# Designing a minibinder against an EthD domain-containing protein

Our target was an EthD domain-containing protein from Cohaesibacter gelatinilyticus, possibly a single domain of the full protein.

Target sequence: MSSAIFFHTSLDVKELEKRLKQIEAKHPELFEIYFQIDPPLASDRETKEVMLEQGFDFDTVSFFMADLRNEHDVAEQDGADMMKREFSDVEFIALFDNETIM

The starting minibinder, 92 residues long: NVLKQRKGVLVEEIDGEIVIFISDSKYIKTEDDVLNSIRYFVLIYKKRPLRIIIPDFLDIKEIKEIVKDFFKEKGVKDAYLQVGKEVIRVID

Predicted complex (target, then binder):
């Protein structure tokens, strides 16, 4: 069982999907080299509680999970940092295994 | 009610449990497909009582042995695996 990064955002699912398509076009390496990225889902009560337990005071609306592609010998923190830069205009939090701030 | 749906997986809350229905389909063909789905939803619902229903092409005891260390690592204690009517605890 490998680890995953959960990316929590203040965007709704449709806006997150649109943003991820734009990011894929601009930075295909995030999708091809760093991560296998799942489609976004709307945040529910459990997801919002995870964010509150971490001390975040924003309304998480959607999230997506990313699995590190081990075959490329890349650092997961580097991929997470690239992703954070693409979401600098909104609330965006990366959680390793949905529990540890990255 | 339906909490989440992802490619061959349906998640509902039933009687205080989070029930994760993993169906064989064009999206769920292999053991790895099932294990990835288990990991995904466990990472979301690890603090809740879990019931994970897996397809009958899998050996329920084999799946338990594969996932038990992951469940222990994430602090999941209240979890069951199910195939048909056979139900076992993941963490004894």
């Amino acid at each position: 069982m490998s680890s995953a990064i959960f990316f929590h955002t203040s965007l709704d699912v449709k806006e997150l999907e649109k943003r991820l398509k734009q990011i894929e076009a601009k930075h295909p390496e995030l999708f091809e080299i760093y991560f296998q990225i799942d489609p976004p889902l709307a945040s529910d009560r459990e997801t919002k509680e995870v964010m509150l337990e971490q001390g975040f005071d924003f309304d998480t609306v959607s999230f997506f999970m990313a699995d590190l592609r081990n075959e490329h010998d890349v650092a997961e923190q580097d991929g997470a940092d690239m992703m954070k830069r693409e979401f600098s205009d909104v609330e965006f939090i990366a959680l390793f295994d949905n529990e540890t701030i990255m | 009610n339906v909490l989440k749906q992802r490619k061959g997986v349906l998640v509902e809350e039933i009687d205080g449990e989070i029930v994760i229905f993993i169906s064989d389909s064009k999206y769920i063909k292999t053991e790895d497909d099932v294990l990835n789905s288990i990991r995904y939803f466990v990472l979301i619902y690890k603090k809740r009582p879990l019931r994970i229903i897996i397809p009958d092409f899998l050996d329920i005891k084999e799946i338990k042995e594969i996932v038990k260390d992951f469940f222990k690592e994430k602090g999941v204690k209240d979890a069951y695996l199910q195939v048909g009517k056979e139900v076992i605890r993941v963490i004894d």

The site spanned target strands bearing Ala4, Phe6, Phe63, Met65, Asp67 and Glu99, loops bearing Asp38, Asp44 and Asp97, and the helical residues Glu46 and Glu53. The binder met it with its first strand, two helices and a loop.

All structures and binding outcomes here came from computation, and none was measured. A script chose the replacements, making each variant from the best design so far, which I'll call the working design.

## The first strand and the two helices

We began with Leu3→Lys on the binder's first strand, where leucine had no lasting contact with the target. The replacement was expected to improve binding, and it entered the working design. Lys3 found no stable partner either. Elsewhere, binder Arg39 settled against target Ser2 and binder Tyr40 left target Leu41, but these changes did not clearly explain the gain.

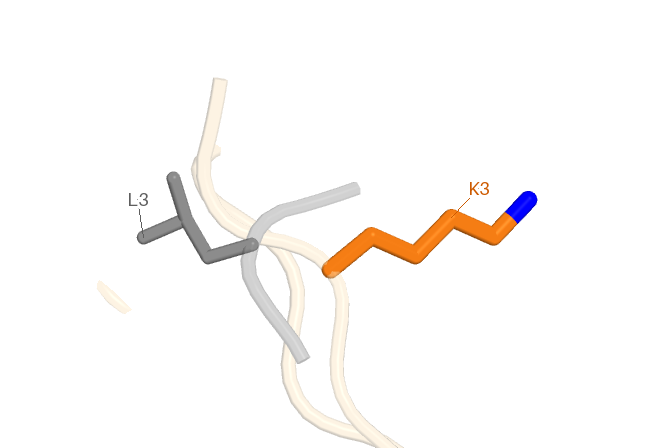
Leu3→Lys is shown with the old side chain gray and the new one orange; target residues, blue in other close-ups, are too distant to appear. Here and below, any dashes link polar atoms that lie close in one sampled model; the description keeps to bonds found in a majority of the models.

Next came Tyr40→Trp in the first helix. The tyrosine lay against target Ala4, Met65 and Asp67, and hydrogen-bonded to that aspartate. This variant was predicted to be a worse binder than the working design. Tryptophan kept those neighbours and reached target Asp38, but lost the hydrogen bond. A bulkier, less polar ring probably suited the aspartates poorly.

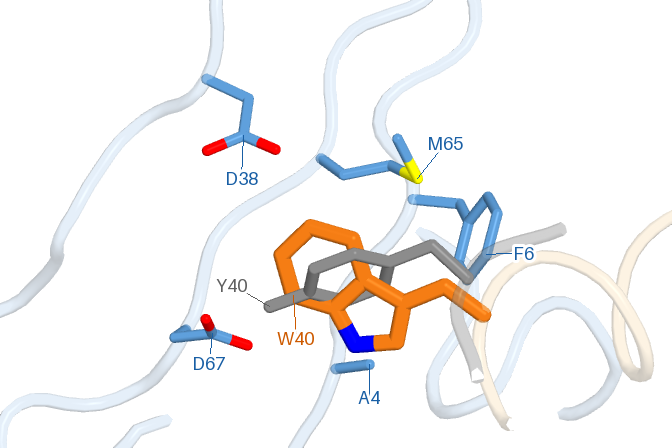
Tyr40→Trp is shown with target Ala4, Phe6, Asp38, Met65 and Asp67.

In the second helix, Lys74→Glu replaced a lysine that formed salt bridges with target Asp97 and Glu99. As a result, computed affinity was lost. The bridges disappeared and the new glutamate sat near Glu99, presumably turning attraction into repulsion.

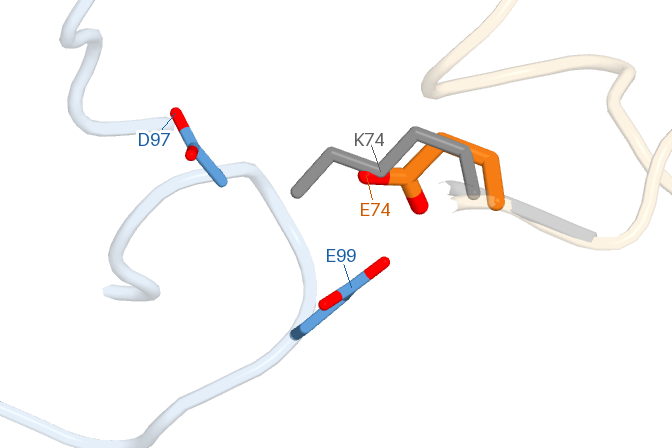
Lys74→Glu is shown with target Asp97 and Glu99.

Back in the first helix, Leu43→Met changed a residue that rested on target Phe6 and Asp97 and made a backbone hydrogen bond with Asn98. Modelled binding dropped. The binder adopted a different pose, with methionine against target Ala4, Met65 and Asp67. Leucine's branched shape may have seated the helix in a way that a flexible, unbranched chain could not.

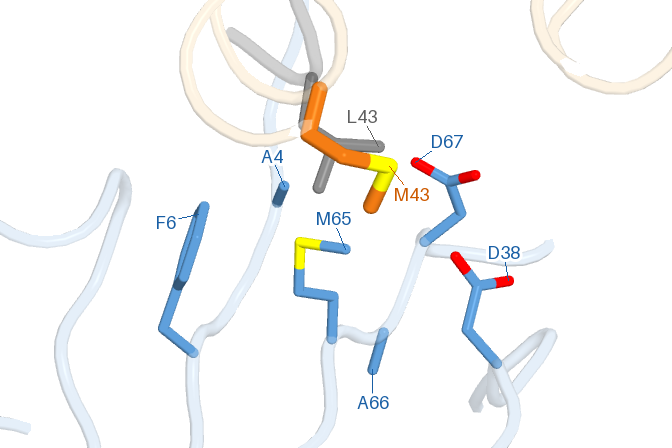
Leu43→Met is shown with the old binder laid onto the new pose, beside target Ala4, Phe6, Asp38, Met65 and Asp67.

A turn away, Arg39→Asn replaced an arginine that paired with target Asp67, touched Ser2 and hydrogen-bonded to its backbone. Predicted affinity decreased relative to the working design. Asparagine kept only the packing against Ser2, and binder Leu43 lost its bond to target Asn98. The new side chain was probably too short for these interactions, and it lacked the charge.

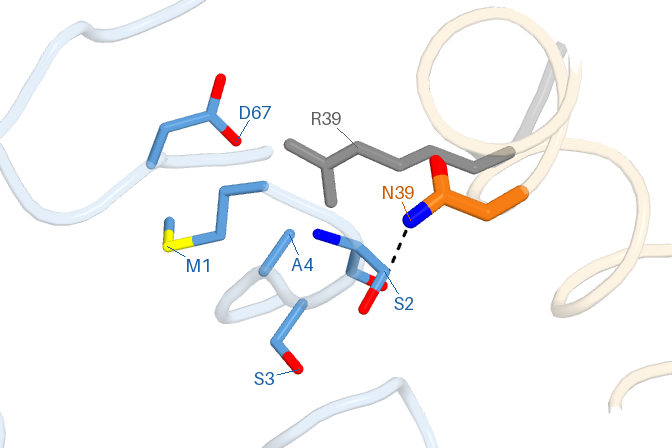
Arg39→Asn is shown with target Met1, Ser2, Ser3, Ala4 and Asp67.

## Around the end of the first helix and its loop

Ile44→Thr and Tyr45→Phe came together. The isoleucine sat against target Phe6 and Phe63, while the tyrosine touched target Asp44 and Glu46 and hydrogen-bonded to Asp44. In the modelled complex, the pair was an affinity-reducing change. Thr44 only grazed the target, and Phe45 retained just Glu46. The pose shifted, with binder Lys4 releasing target Ala42 and Asp44, and binder Gln5 taking up Asp44. Losing either the hydrophobic packing or the tyrosine hydroxyl could have been responsible.

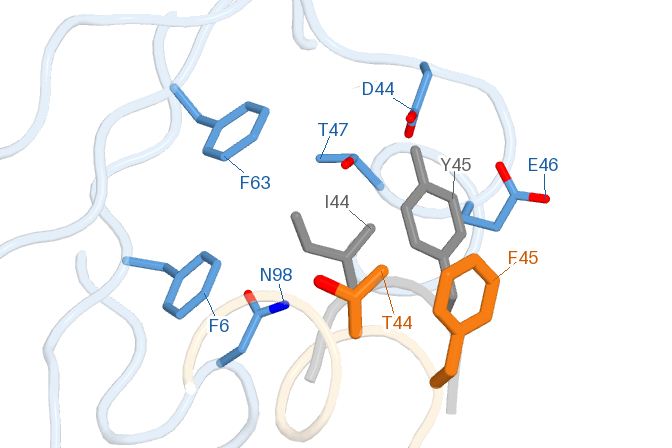
Ile44→Thr and Tyr45→Phe are shown with target Phe6, Asp44, Glu46, Phe63 and Asn98.

Pro49→Lys altered a binder loop residue with no regular partner on the target. It was expected to leave binding about as it was, and it was not kept. The lysine also stayed unpaired, which probably explained the lack of effect.

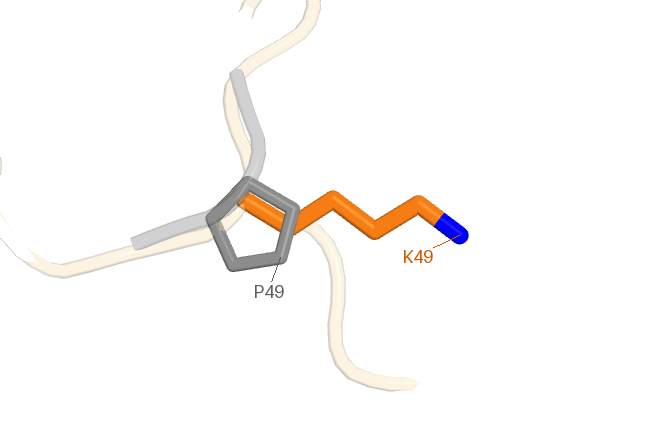
Pro49→Lys is shown with no target residue close enough to draw.

Another variant combined Lys47→Arg with Lys74→Phe. Binder Lys47 had paired with target Glu53, and Lys74 with target Asp97 and Glu99. This was predicted to be a far worse binder than the working design. It could not be placed reliably on the target, so there were no new contacts to interpret. Removing the charge at position 74 was a plausible cause, but the arginine may have contributed.

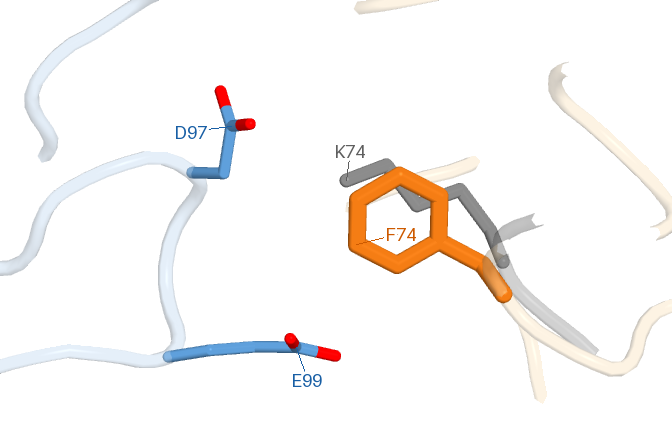
Lys74→Phe is shown with target Asp97 and Glu99.

Leu43→Gly removed the side chain that lay on target Phe6 and Asp97. A great deal of computed affinity was lost, and the binder's placement became uncertain. Glycine offers no side chain for packing and tends to destabilize helices, and either effect could have unseated this region.

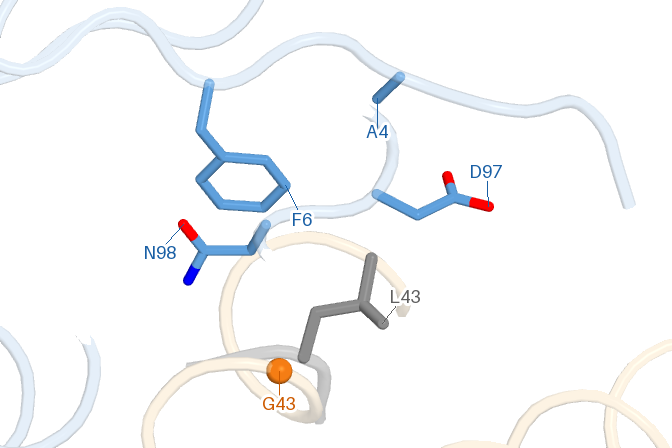
Leu43→Gly is shown with target Ala4, Phe6, Asp97 and Asn98.

In the loop, Arg48→Lys replaced an arginine that leaned on target Glu46 and formed a salt bridge with it, close to the positive target Arg45. Modelled binding fell. Lysine lost Glu46 but remained near Arg45. Arginine's longer reach and broader charged group apparently secured an attraction that offset the nearby repulsion.

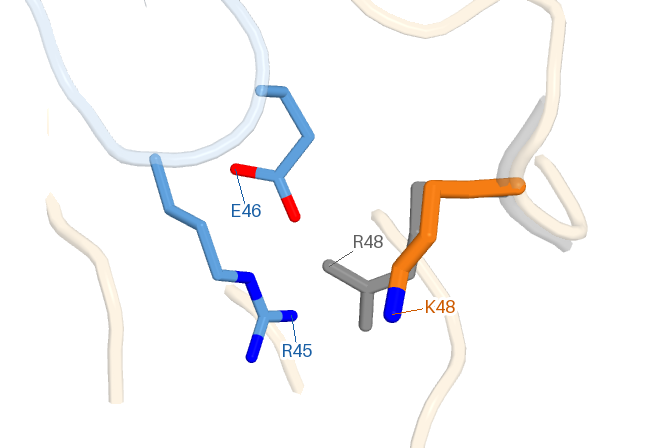
Arg48→Lys is shown with target Arg45 and Glu46.

## The first strand and the middle of the first helix

Arg6→Pro changed a binder strand residue that formed a salt bridge with target Asp38. Predicted affinity decreased against the working design. Proline made no lasting contact, the pose shifted, and binder Lys4 let go of target Ala42 and Asp44. Besides removing a charge, proline may have distorted the strand.

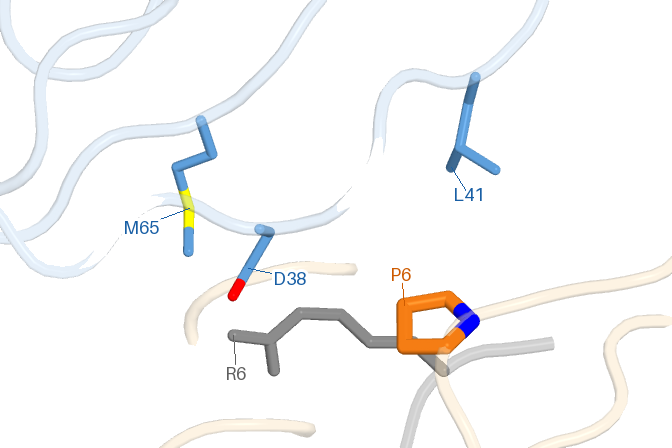
Arg6→Pro is shown with target Asp38, Leu41 and Met65.

Then came Gln5→Glu with Tyr40→Lys. The glutamine only brushed target Leu41, while the tyrosine lay on target Ala4, Met65 and Asp67, hydrogen-bonding to the aspartate. The pair was computed to be a strongly affinity-enhancing change, and both replacements joined the working design.

Glu5 still just brushed Leu41. Lys40 stretched across target Ala4, Phe6, Met65 and Asp67 and formed salt bridges with Asp38 and Asp67. Binder Lys7, Leu35 and Asn36 also gained contacts. Lysine's carbon chain and charged tip seemed to suit this mixed surface better than tyrosine or tryptophan, although no variant separated its contribution from that of Glu5.

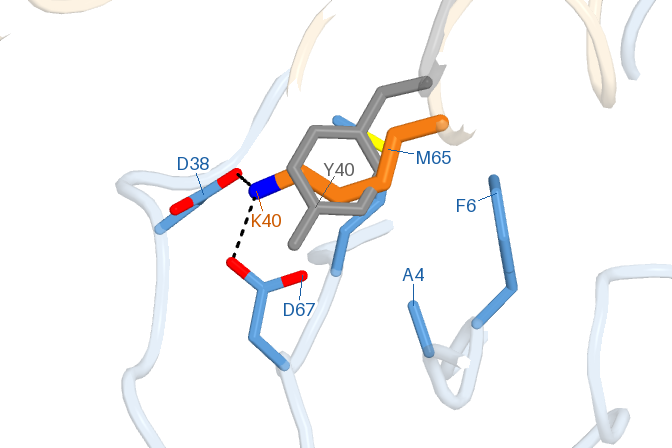
Tyr40→Lys is shown with target Ala4, Phe6, Asp38, Met65 and Asp67.

On that background, Leu43→His replaced the leucine touching target Phe6 and Asp97 and bonded through the backbone to Asn98. It was expected to weaken binding greatly. Histidine still touched Phe6 and Asp97, but traded the Asn98 bond for one to the Asp97 backbone, while binder Lys7, Asn36 and Lys40 lost contacts. Together with methionine and glycine, this suggested that both leucine's shape and its nonpolar character mattered.

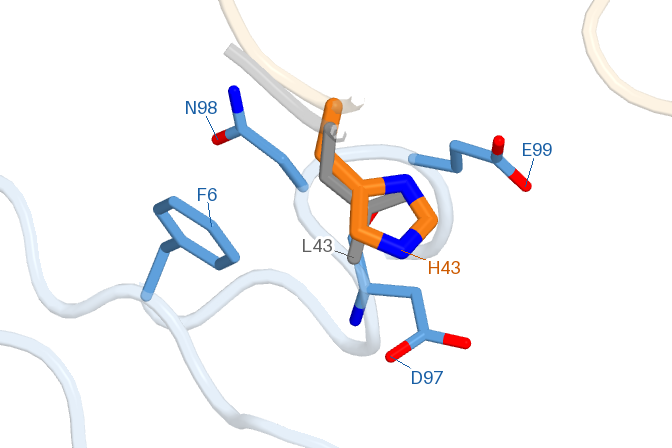
Leu43→His is shown with target Phe6, Asp97, Asn98 and Glu99.

Phe41→Val replaced a binder ring that rested against target Leu41 and Met65. This variant was modelled as a worse binder than the working design. Valine held no consistent contact, and neighbouring Lys40 lost its packing against target Ala4 and Asp67. Valine was probably too short to reach the hydrophobic patch.

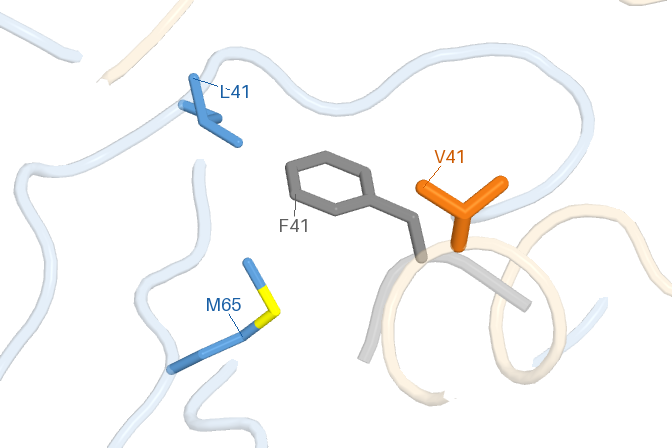
Phe41→Val is shown with target Leu41 and Met65.

Ser37→Val changed a residue of the same helix that did not steadily engage the target. Computed affinity was neither appreciably gained nor lost, so serine stayed. Valine did not engage the target either. Binder Arg6 moved from target Asp38 to Pro39 and the Pro40 backbone, perhaps a roughly even exchange.

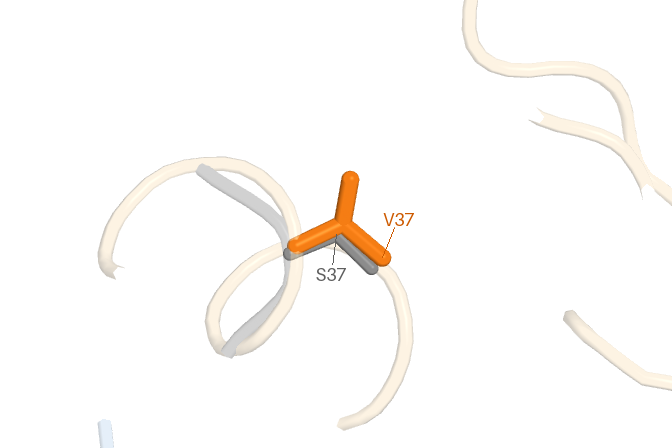
Ser37→Val is shown with no target residue close enough to draw.

## The target's stretch from Asp44 to Glu53

Lys4→Met replaced a binder strand lysine that touched target Leu41 and Phe63, hydrogen-bonded to the Ala42 backbone and paired with Asp44. Predicted binding rose, and the replacement was carried forward. Methionine lay against Asp44 and Phe63, while binder Lys3, introduced earlier, now formed salt bridges with target Asp44 and Glu46. The neighbours seemed to divide the work, one supplying packing and the other charge.

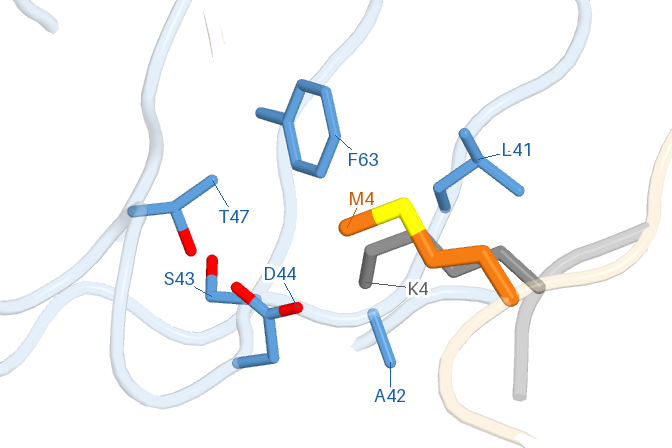
Lys4→Met is shown with target Leu41, Ala42, Asp44 and Phe63.

Lys47→Tyr changed the binder loop lysine paired with target Glu53. Predicted affinity decreased sharply relative to the working design. Tyrosine touched Glu53 and hydrogen-bonded to it, while binder Lys40 and Phe41 lost packing against target Asp67 and Met65, respectively. A neutral hydrogen bond apparently could not stand in for the salt bridge.

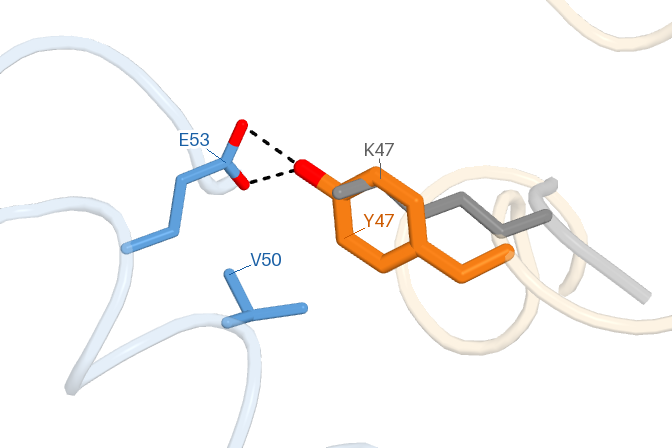
Lys47→Tyr is shown with target Val50 and Glu53.

## The interface as a whole

The best design carried Leu3→Lys, Lys4→Met, Gln5→Glu and Tyr40→Lys. It was predicted to bind far better than the starting design, with a confidently modelled interface.

Final sequence: NVKMERKGVLVEEIDGEIVIFISDSKYIKTEDDVLNSIRKFVLIYKKRPLRIIIPDFLDIKEIKEIVKDFFKEKGVKDAYLQVGKEVIRVID

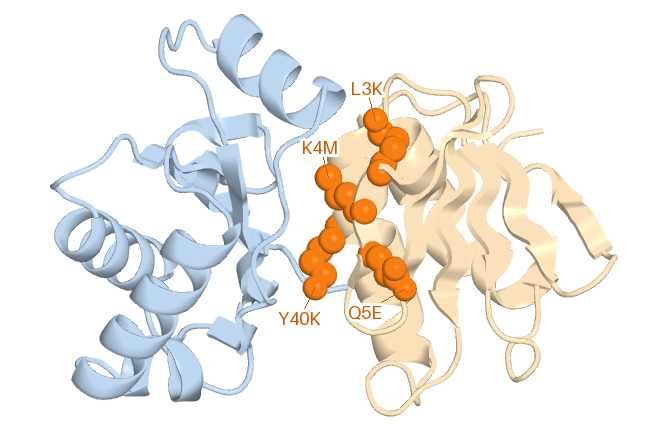
The final complex is shown with the target pale blue, the binder pale orange and the side chains that differ from the start as orange spheres.

So what did this target want from a binder? The predictions favored a hydrophobic centre surrounded by positive charge. In the centre, binder Leu43 and Ile44 covered target Phe6, Ile44 and Met4 met target Phe63, and the large Phe41 ring reached target Met65. At binder position 40, the favored residue was lysine, tested only alongside Glu5, which crossed nonpolar surface to reach target Asp38 and Asp67.

Around that centre, the predictions favored long, basic side chains facing the target's acids. In the final model, binder Lys3 paired with target Asp44 and Glu46, Arg39 with Asp97, Lys47 with Glu53, Arg48 with Glu46, and Lys74 with Glu99. Binder Tyr45 added a hydrogen bond to target Asp44.

On the binder, the predictions argued against replacing Leu43, shrinking Phe41, changing Ile44 and Tyr45 together, placing tryptophan at position 40 or proline at 6, and giving up the positive charge at 39, 47 or 74. Even lysine for Arg48 was disfavored, suggesting that a charge needed the reach to meet its partner.